# Design review: a minibinder against a Naasia DUF2017 protein

The target was a DUF2017 family protein from Naasia, and the sequence used may represent a single domain of it.

Target sequence: MTGFARVGPVLERHFDGQERALLRRLCEELAELMESAGDPAEVVPGDRVVARLLPDPYPDDAAASTEFQGFVRSRLAEDKAGTVRALAHDLSSGDADVGVLVRLDEQRIEVWLRGLTDLRLALFERAEEEWDRSQRRSLEQLLDWLGWLLSDLLDQLDG

The site was a mostly helical surface where leucines and aromatic residues lay among acidic and basic side chains. A 65-residue minibinder was modelled against it, making contact through helix 1, helix 2 and the adjoining loops.

Starting design: MNYKKAKKLFRYLFFGLKKEHPGIDPTFLANYAAFQAIDAAKDELSFSEKKKLYKDAEKLAKELQ

The predicted pose of the binder on its target:
């Protein structure tokens, strides 16, 4: 697999039409889920992805847990939706049937690290729920690809 | 993802969250970012490495207050 390459101040990678369409769809689906989860007027009972991405960090502190649920949770959900929508936008060009050369400066790299992390966590939960063996295997391959991409991006950064 | 990469990811997640949410307690954001980085590493981190990351995350948050 071809990874990101440093070209001057930016990182570049070509995403073919299939990679592009798939990653955009994942981003859009997660964004819609996070927008729904952050809306206090919408009840989304028992969604494993929501639980994974918006966990209560204070299970043993009722006052802190109440503050999280009443204020912090919706702000984090909104932030996550915006992040993956920004990632999808980086994959948007005029011709949807061809690939795109993605170019990332420092600010866009942060968006991609955050978005890829959330997409992987979401895919992990969807794969865990999947009963169909063939579909589960497909989700796991996608999870592995996103994991490779995240790791490759991290390798290009000082640390 | 090994510990070195997970720690790098944690730092990017934490500082991104801190920038977007300056009114939220940095200790909460650091623990949250550490949780996300550990979860992204799946089963590749030892218990000792996970504990170290949480400890380093809280130390970093304290230094920034």
């Amino acid at each position: 697999m071809t990874g990101f390459a440093r070209v001057g101040p930016v990182l570049e990678r070509h995403f073919d039409g299939q990679e592009r369409a798939l990653l955009r769809r994942l981003c859009e689906e997660l964004a819609e889920l996070m927008e729904s989860a952050g809306d206090p007027a919408e009840v989304v009972p028992g969604d494993r992805v929501v639980a994974r991405l918006l966990p209560d960090p204070y299970p043993d502190d009722a006052a802190a847990s109440t503050e999280f649920q009443g204020f912090v949770r919706s702000r984090l959900a909104e932030d996550k939706a915006g992040t993956v929508r920004a990632l999808a936008h980086d994959l948007s060009s005029g011709d949807a049937d061809v690939g795109v050369l993605v170019r990332l400066d420092e600010q866009r790299i942060e968006v991609w690290l955050r978005g890829l992390t959330d997409l992987r966590l979401a895919l992990f939960e969807r794969a865990e729920e999947e009963w169909d063996r063939s579909q589960r295997r497909s989700l796991e391959q996608l999870l592995d690809w996103l994991g490779w991409l995240l790791s490759d991006l991290l390798d290009q950064l000082d640390g | 993802m090994n510990y070195k990469k997970a720690k790098k990811l944690f730092r990017y997640l934490f500082f991104g969250l801190k920038k977007e949410h300056p009114g939220i307690d940095p200790t909460f954001l650091a623990n949250y970012a550490a949780f996300q980085a550990i979860d992204a590493a799946k089963d590749e981190l030892s218990f000792s490495e996970k504990k170290k990351l949480y400890k380093d995350a809280e130390k970093l948050a304290k230094e920034l207050q």

Nothing here rests on a binding measurement, since the structures and outcomes alike were computed. A script chose the swaps, and each candidate was built on and compared with the best design so far, called the incumbent.

## The flank of helix 1 and the connecting loop

Applied to the starting design, F15K was predicted to be about neutral for binding. The binder's F15, on helix 1, had only grazed target E110, whereas lysine formed salt bridges with target E106 and E110. The charges were complementary, but helix 2 of the binder lost packing against target R52, P55 and Y58, which may have offset any benefit. The starting design remained the incumbent.

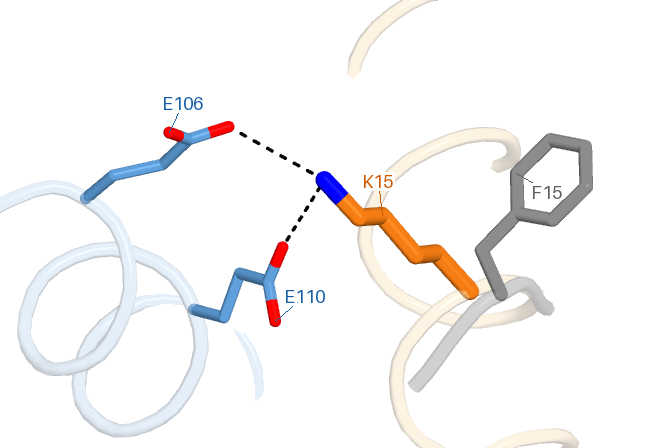
The F15K swap beside target E106 and E110, with the old side chain in gray, the new one in orange and target residues in blue. Each close-up shows one of several predicted models, with close polar atoms joined by dashes; the discussion ignores those that don't recur across predictions.

With K8Q, E20Y, I24S and F28R together, predicted binding went down sharply. On binder helix 1, K8 had hydrogen-bonded to the backbone of target L154 and L157, and E20 had sat against the like-charged target D79. The binder's loop residue I24 had touched target V72, while F28 on helix 2 had rested among target P57, Y58, F68, V72 and L76. The candidate could not be placed reliably and was dropped. Putting polar groups on those hydrophobic surfaces was a plausible cause, but no single swap could be blamed.

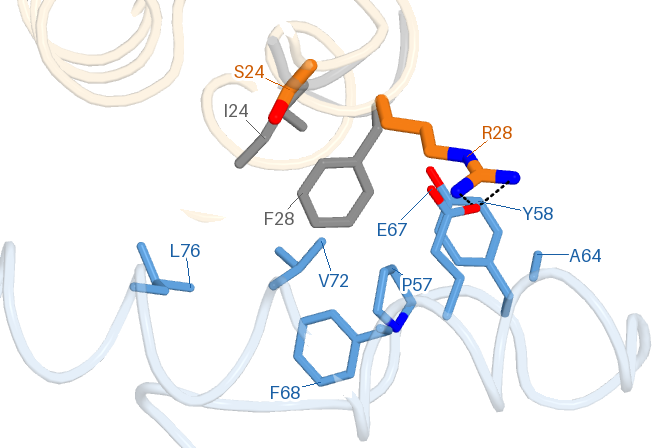
The F28R and I24S swaps, with target P57, Y58, F68, V72 and L76 among the residues drawn.

The modelled complex suggested that H21W loosened binding relative to the incumbent. In the binder's loop, H21 had lain against target R75 and D79 and hydrogen-bonded to D79. Tryptophan gave up those contacts and leaned on target F68 and L76 instead, while binder F28 lost touch with target Y58. The larger ring may have fitted poorly beside its neighbours, and new salt bridges elsewhere did not rescue it. Histidine stayed.

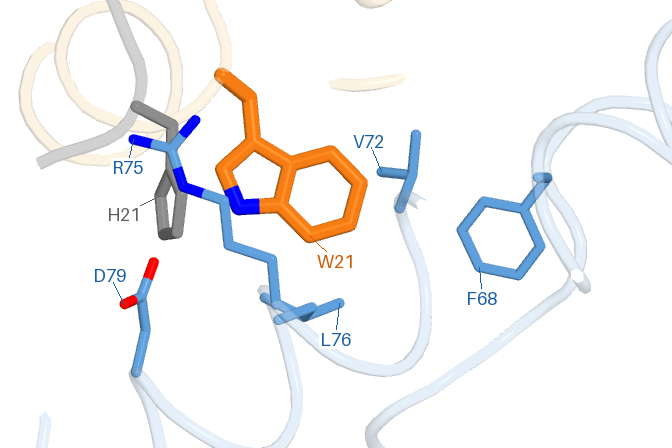
The H21W swap near target F68, V72, R75, L76 and D79.

## The face of helix 2

Once the binder acquired Y32N, the complex was expected to be less stable. Binder Y32 had done two jobs, packing against target P55, L76 and K80 while hydrogen-bonding to K80 and the backbone of target L53. Asparagine can also form hydrogen bonds, but it probably lacked the reach and the broad ring needed here. No dependable binding arrangement emerged to confirm this, and tyrosine was retained.

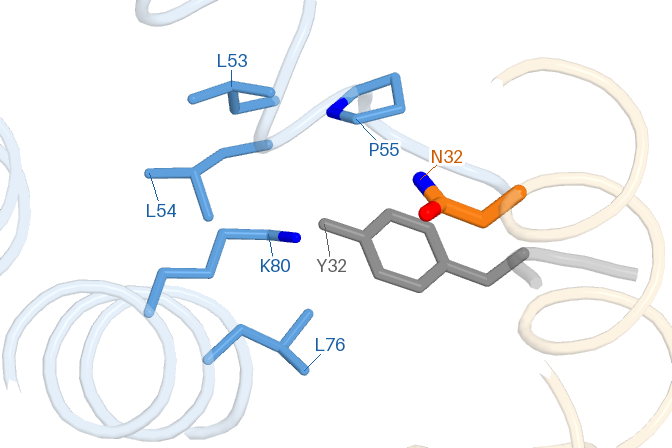
The Y32N swap beside target L53, P55, L76 and K80.

The next candidate carried A40V, and the predicted verdict was a gain. Binder A40, at the end of helix 2, had contributed only a backbone hydrogen bond to target R120. Valine's branched side chain reached target T117, L121 and L150, and binder L13 and Q36 also settled against T117. The likely explanation was that valine filled a largely hydrophobic space that alanine had left open. Despite some lost packing earlier in helix 2, this became the incumbent.

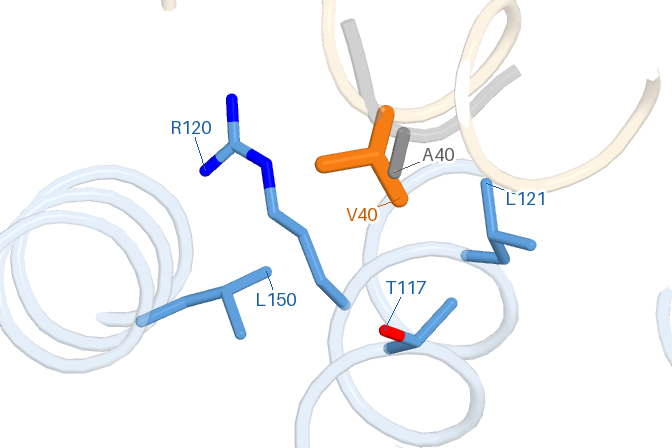
The A40V swap among target T117, R120, L121 and L150.

## The middle of helix 1

Added to the V40 incumbent, F15R favored binding in the prediction. Arginine replaced phenylalanine's glancing contact with salt bridges to target E106 and E110, and binder V40 gained packing on target R120. Lysine had made the same bridges without a benefit, so positive charge alone did not explain the result. Arginine's longer reach and broader charged group may have helped, though the two swaps were tested on different backgrounds. R15 was carried forward.

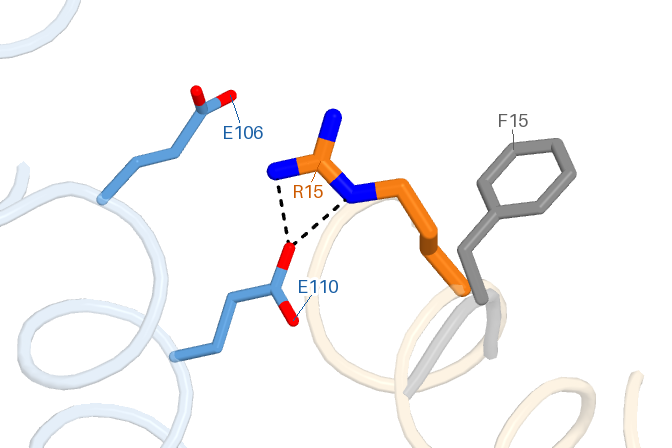
The F15R swap beside target E106 and E110.

With G16H, computed binding went up. Lacking a side chain, binder G16 had scarcely met target E110 and R114. Histidine spanned the gap to target D79 and R114, packing against and hydrogen-bonding with both. Its ring can donate and accept hydrogen bonds, which plausibly suited a spot between opposite charges, and replacing glycine may also have steadied the helix. Binder R15 lost its salt bridge to target E106 and binder K19 its bridge to target E110, yet the candidate became the incumbent.

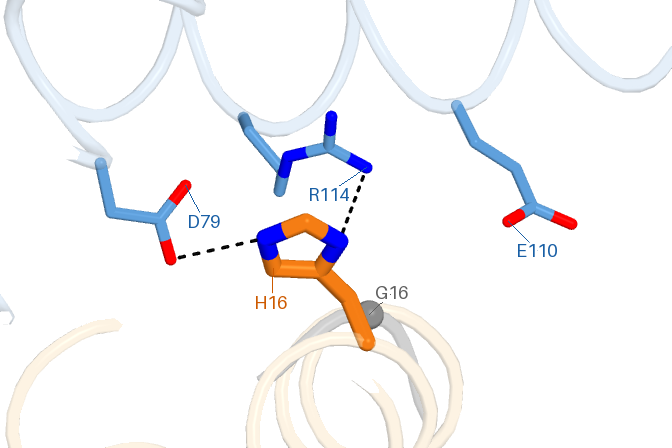
The G16H swap with target D79, E110 and R114.

## The loop and the start of helix 2

In the modelled complex, H21F left binding essentially unchanged. Phenylalanine gave up the histidine's hydrogen bond to target D79, kept contact with target R75 and added target L76, while binder F28 withdrew from target V72 and L76. These changes may have roughly cancelled. The result also suggested that losing the D79 bond had not by itself been tryptophan's problem. The incumbent stood.

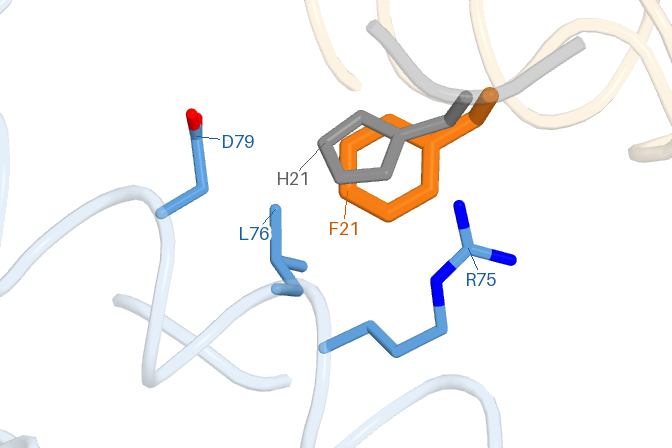
The H21F swap near target R75, L76 and D79.

Given K5F, H16Y, F28L and F35Y, the complex was expected to be far less stable. Near the start of the binder, F5 packed on target L150, S151 and L154 but gave up the lysine's hydrogen bond to S151 and salt bridge to target D155. Binder Y16 still bonded to target D79 but no longer to R114, and binder Y35 touched target P55 much as phenylalanine had. Binder L28 reached target P57 and Y58 but lost F68, V72 and L76. Any of these losses could have contributed, and none of the swaps was kept.

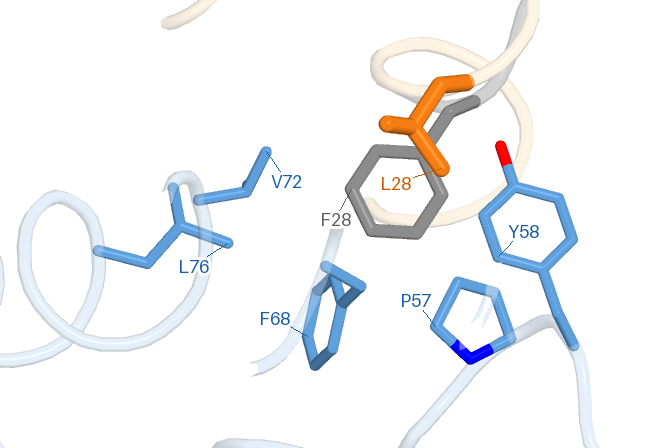
The F28L swap with target P57, Y58, F68, V72 and L76.

F28I was then assessed alone, and the predicted verdict was a large loss. Binder F28 had bridged target P57, F68, V72 and L76, whereas isoleucine met only target Y58, through packing and a backbone hydrogen bond. Hydrophobic character was evidently insufficient, and the patch seemed to need the reach of a flat aromatic ring. That reading also fitted the candidates containing arginine or leucine here. Phenylalanine stayed.

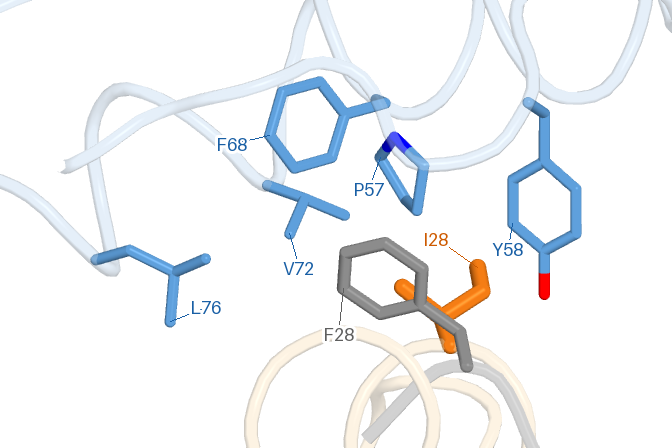
The F28I swap with target P57, Y58, F68, V72 and L76.

Applied to the incumbent, I24Q was predicted to disfavor binding strongly. Glutamine still touched target V72 from the binder's loop, as isoleucine had, and little changed elsewhere, so the contacts did not explain the size of the drop. A polar amide may have been costly beside that hydrophobic surface, or isoleucine may have supported the loop's shape. Either would be consistent with the earlier candidate containing serine here. The swap was discarded.

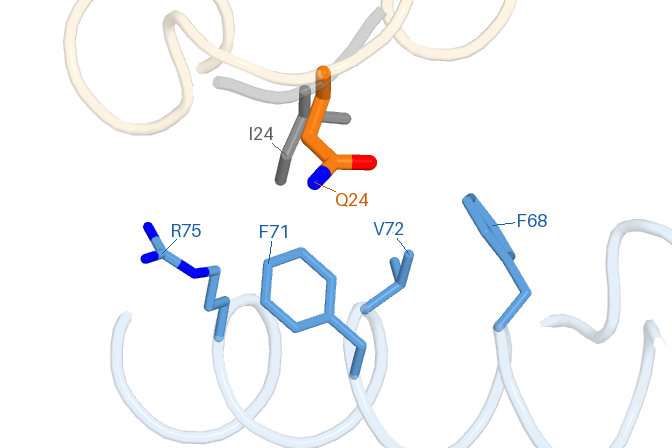
The I24Q swap near target F68, F71, V72 and R75.

## Beyond helix 2 and back along helix 1

With K42M, predicted binding stayed about where it was. Binder K42, in the loop after helix 2, had packed on target F124. Methionine kept that contact and added target R120 and L143. An uncharged, flexible side chain looked chemically suitable, but the extra packing brought no clear advantage, perhaps because it lay at the rim of the interface. The incumbent was unchanged.

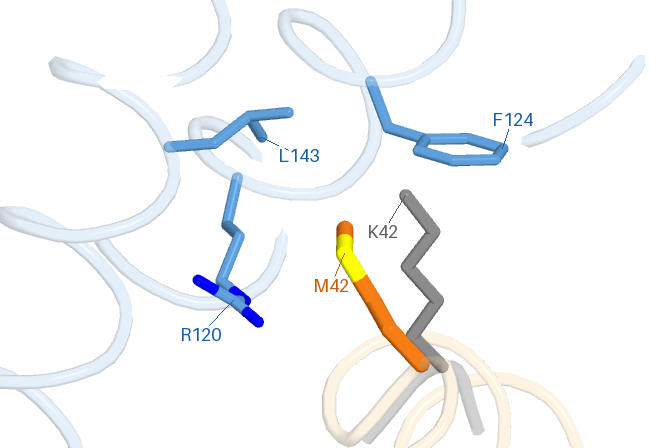
The K42M swap beside target R120, F124 and L143.

The modelled complex suggested that K8E, L13G, E20D and D39N together loosened binding greatly. Binder E8 lost the lysine's hydrogen bonds to the backbone of target L154 and L157 and put a negative charge near target D158. Binder G13 gave up the leucine's packing on target R114, and binder D20 brought another like charge close to target D79. On helix 2, binder N39 reduced a salt bridge with target R52 to a hydrogen bond. Each change was a plausible liability, but their effects could not be separated, and all were dropped.

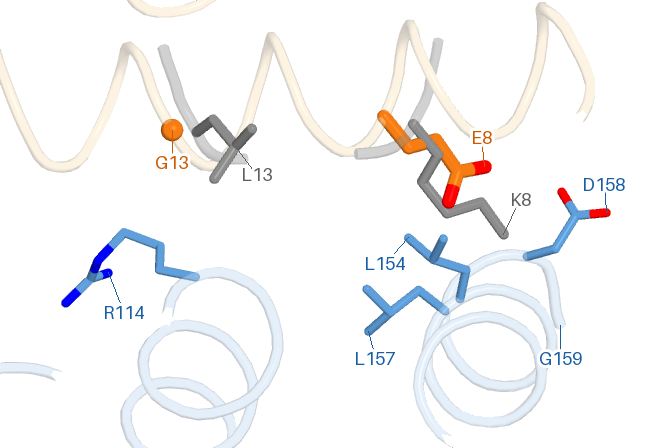
The K8E and L13G swaps with target R114, L154, L157, D158 and G159.

After the binder acquired K19R, the complex was expected to be about as stable as before. Binder K19 had no persistent target contact in the incumbent, while arginine formed a salt bridge with target E110. That glutamate already had a partner in binder R15, so a further, probably exposed, charge pair may have added little. Lysine stayed.

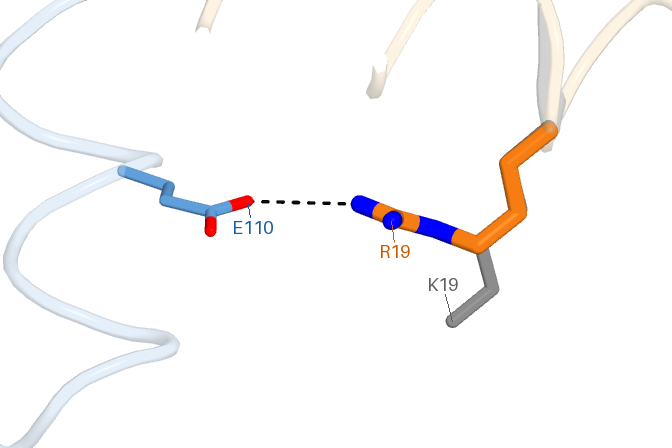
The K19R swap beside target E110.

The candidate with L17I drew a predicted verdict of a large loss. Binder L17, on helix 1, had only brushed target L76 and D79, yet with isoleucine no reliable placement was found. Such faint contacts could not account for this. Isoleucine branches closer to the backbone and suits helices less well than leucine, so it may have disturbed the binder's own packing. Leucine was retained.

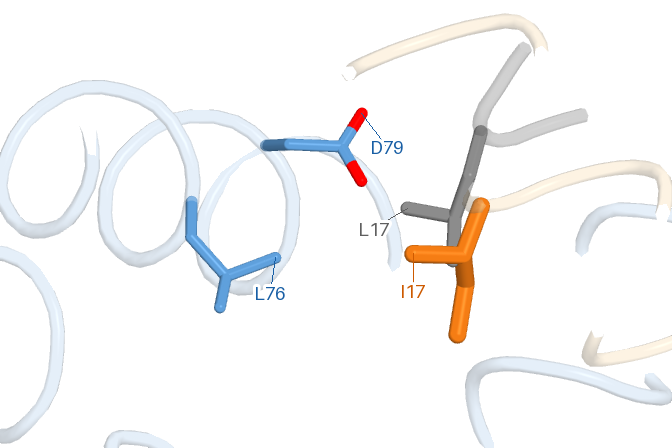
The L17I swap near target L76 and D79.

Applied together to the incumbent, E20L, H21F, F35T and K42M were predicted to favor binding. Binder L20 removed an acid near target D79 and packed against target R75 and D79, while the adjacent F21 covered target V72, R75 and L76. Binder T35 gave up the phenylalanine's contact with target P55, and binder M42 lay against target R120 and F124. H21F and K42M had each been neutral alone, which pointed to E20L, F35T or cooperation among the swaps without isolating any of them. All four were carried forward.

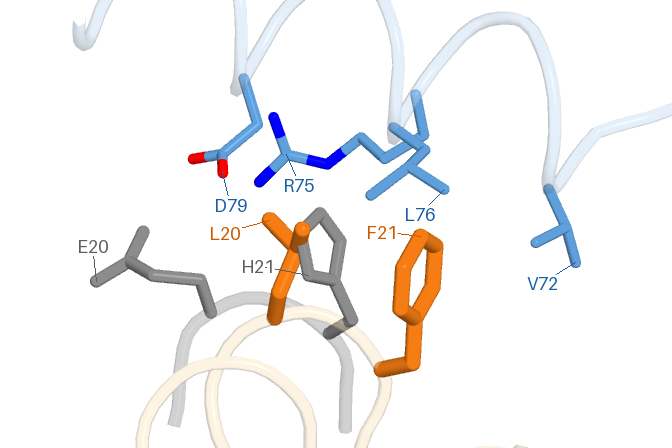
The H21F and E20L swaps with target V72, R75, L76 and D79.

## The whole interface

That candidate was the best overall, carrying F15R, G16H, E20L, H21F, F35T, A40V and K42M. Its interface was modelled with confidence, and its predicted binding was far better than that of the starting design.

Final design: MNYKKAKKLFRYLFRHLKKLFPGIDPTFLANYAATQAIDVAMDELSFSEKKKLYKDAEKLAKELQ

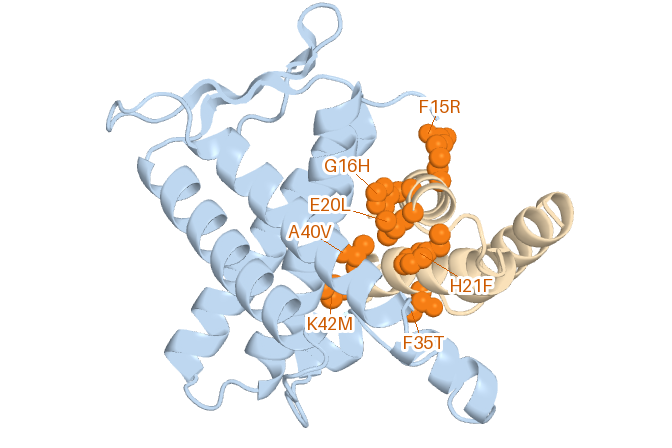
The whole final complex, with the target in pale blue, the binder in pale orange and the side chains that differ from the start as orange spheres.

## What the target asked of a binder

The predictions favored aromatic anchors on binder helix 2: phenylalanine at 28 against target P57 and F68, and tyrosine at 32 to combine packing with hydrogen bonds to target L53 and K80. They also favored filling gaps, with valine at binder position 40 against target T117, L121 and L150, and histidine at 16 between target D79 and R114. Arginine at binder position 15 helped, although its salt bridges did not persist in the final model.

Hydrophobic residues at binder positions 20, 21 and 24 suited the stretch around target V72, R75 and L76, though L20 and F21 improved the prediction only within a group. Binder K5, K8 and D39 kept their polar contacts with target D155, the L154 and L157 backbone, and R52, respectively. They appeared worth preserving but were never changed alone.

The predictions argued against shrinking binder F28 or Y32, and against tryptophan at 21, glutamine at 24 or isoleucine at 17. Extra contacts from binder positions 19 and 42 did little on their own. What they favored most consistently was close side-chain fit, with both the aromatic anchors and the loop's hydrophobic support left intact.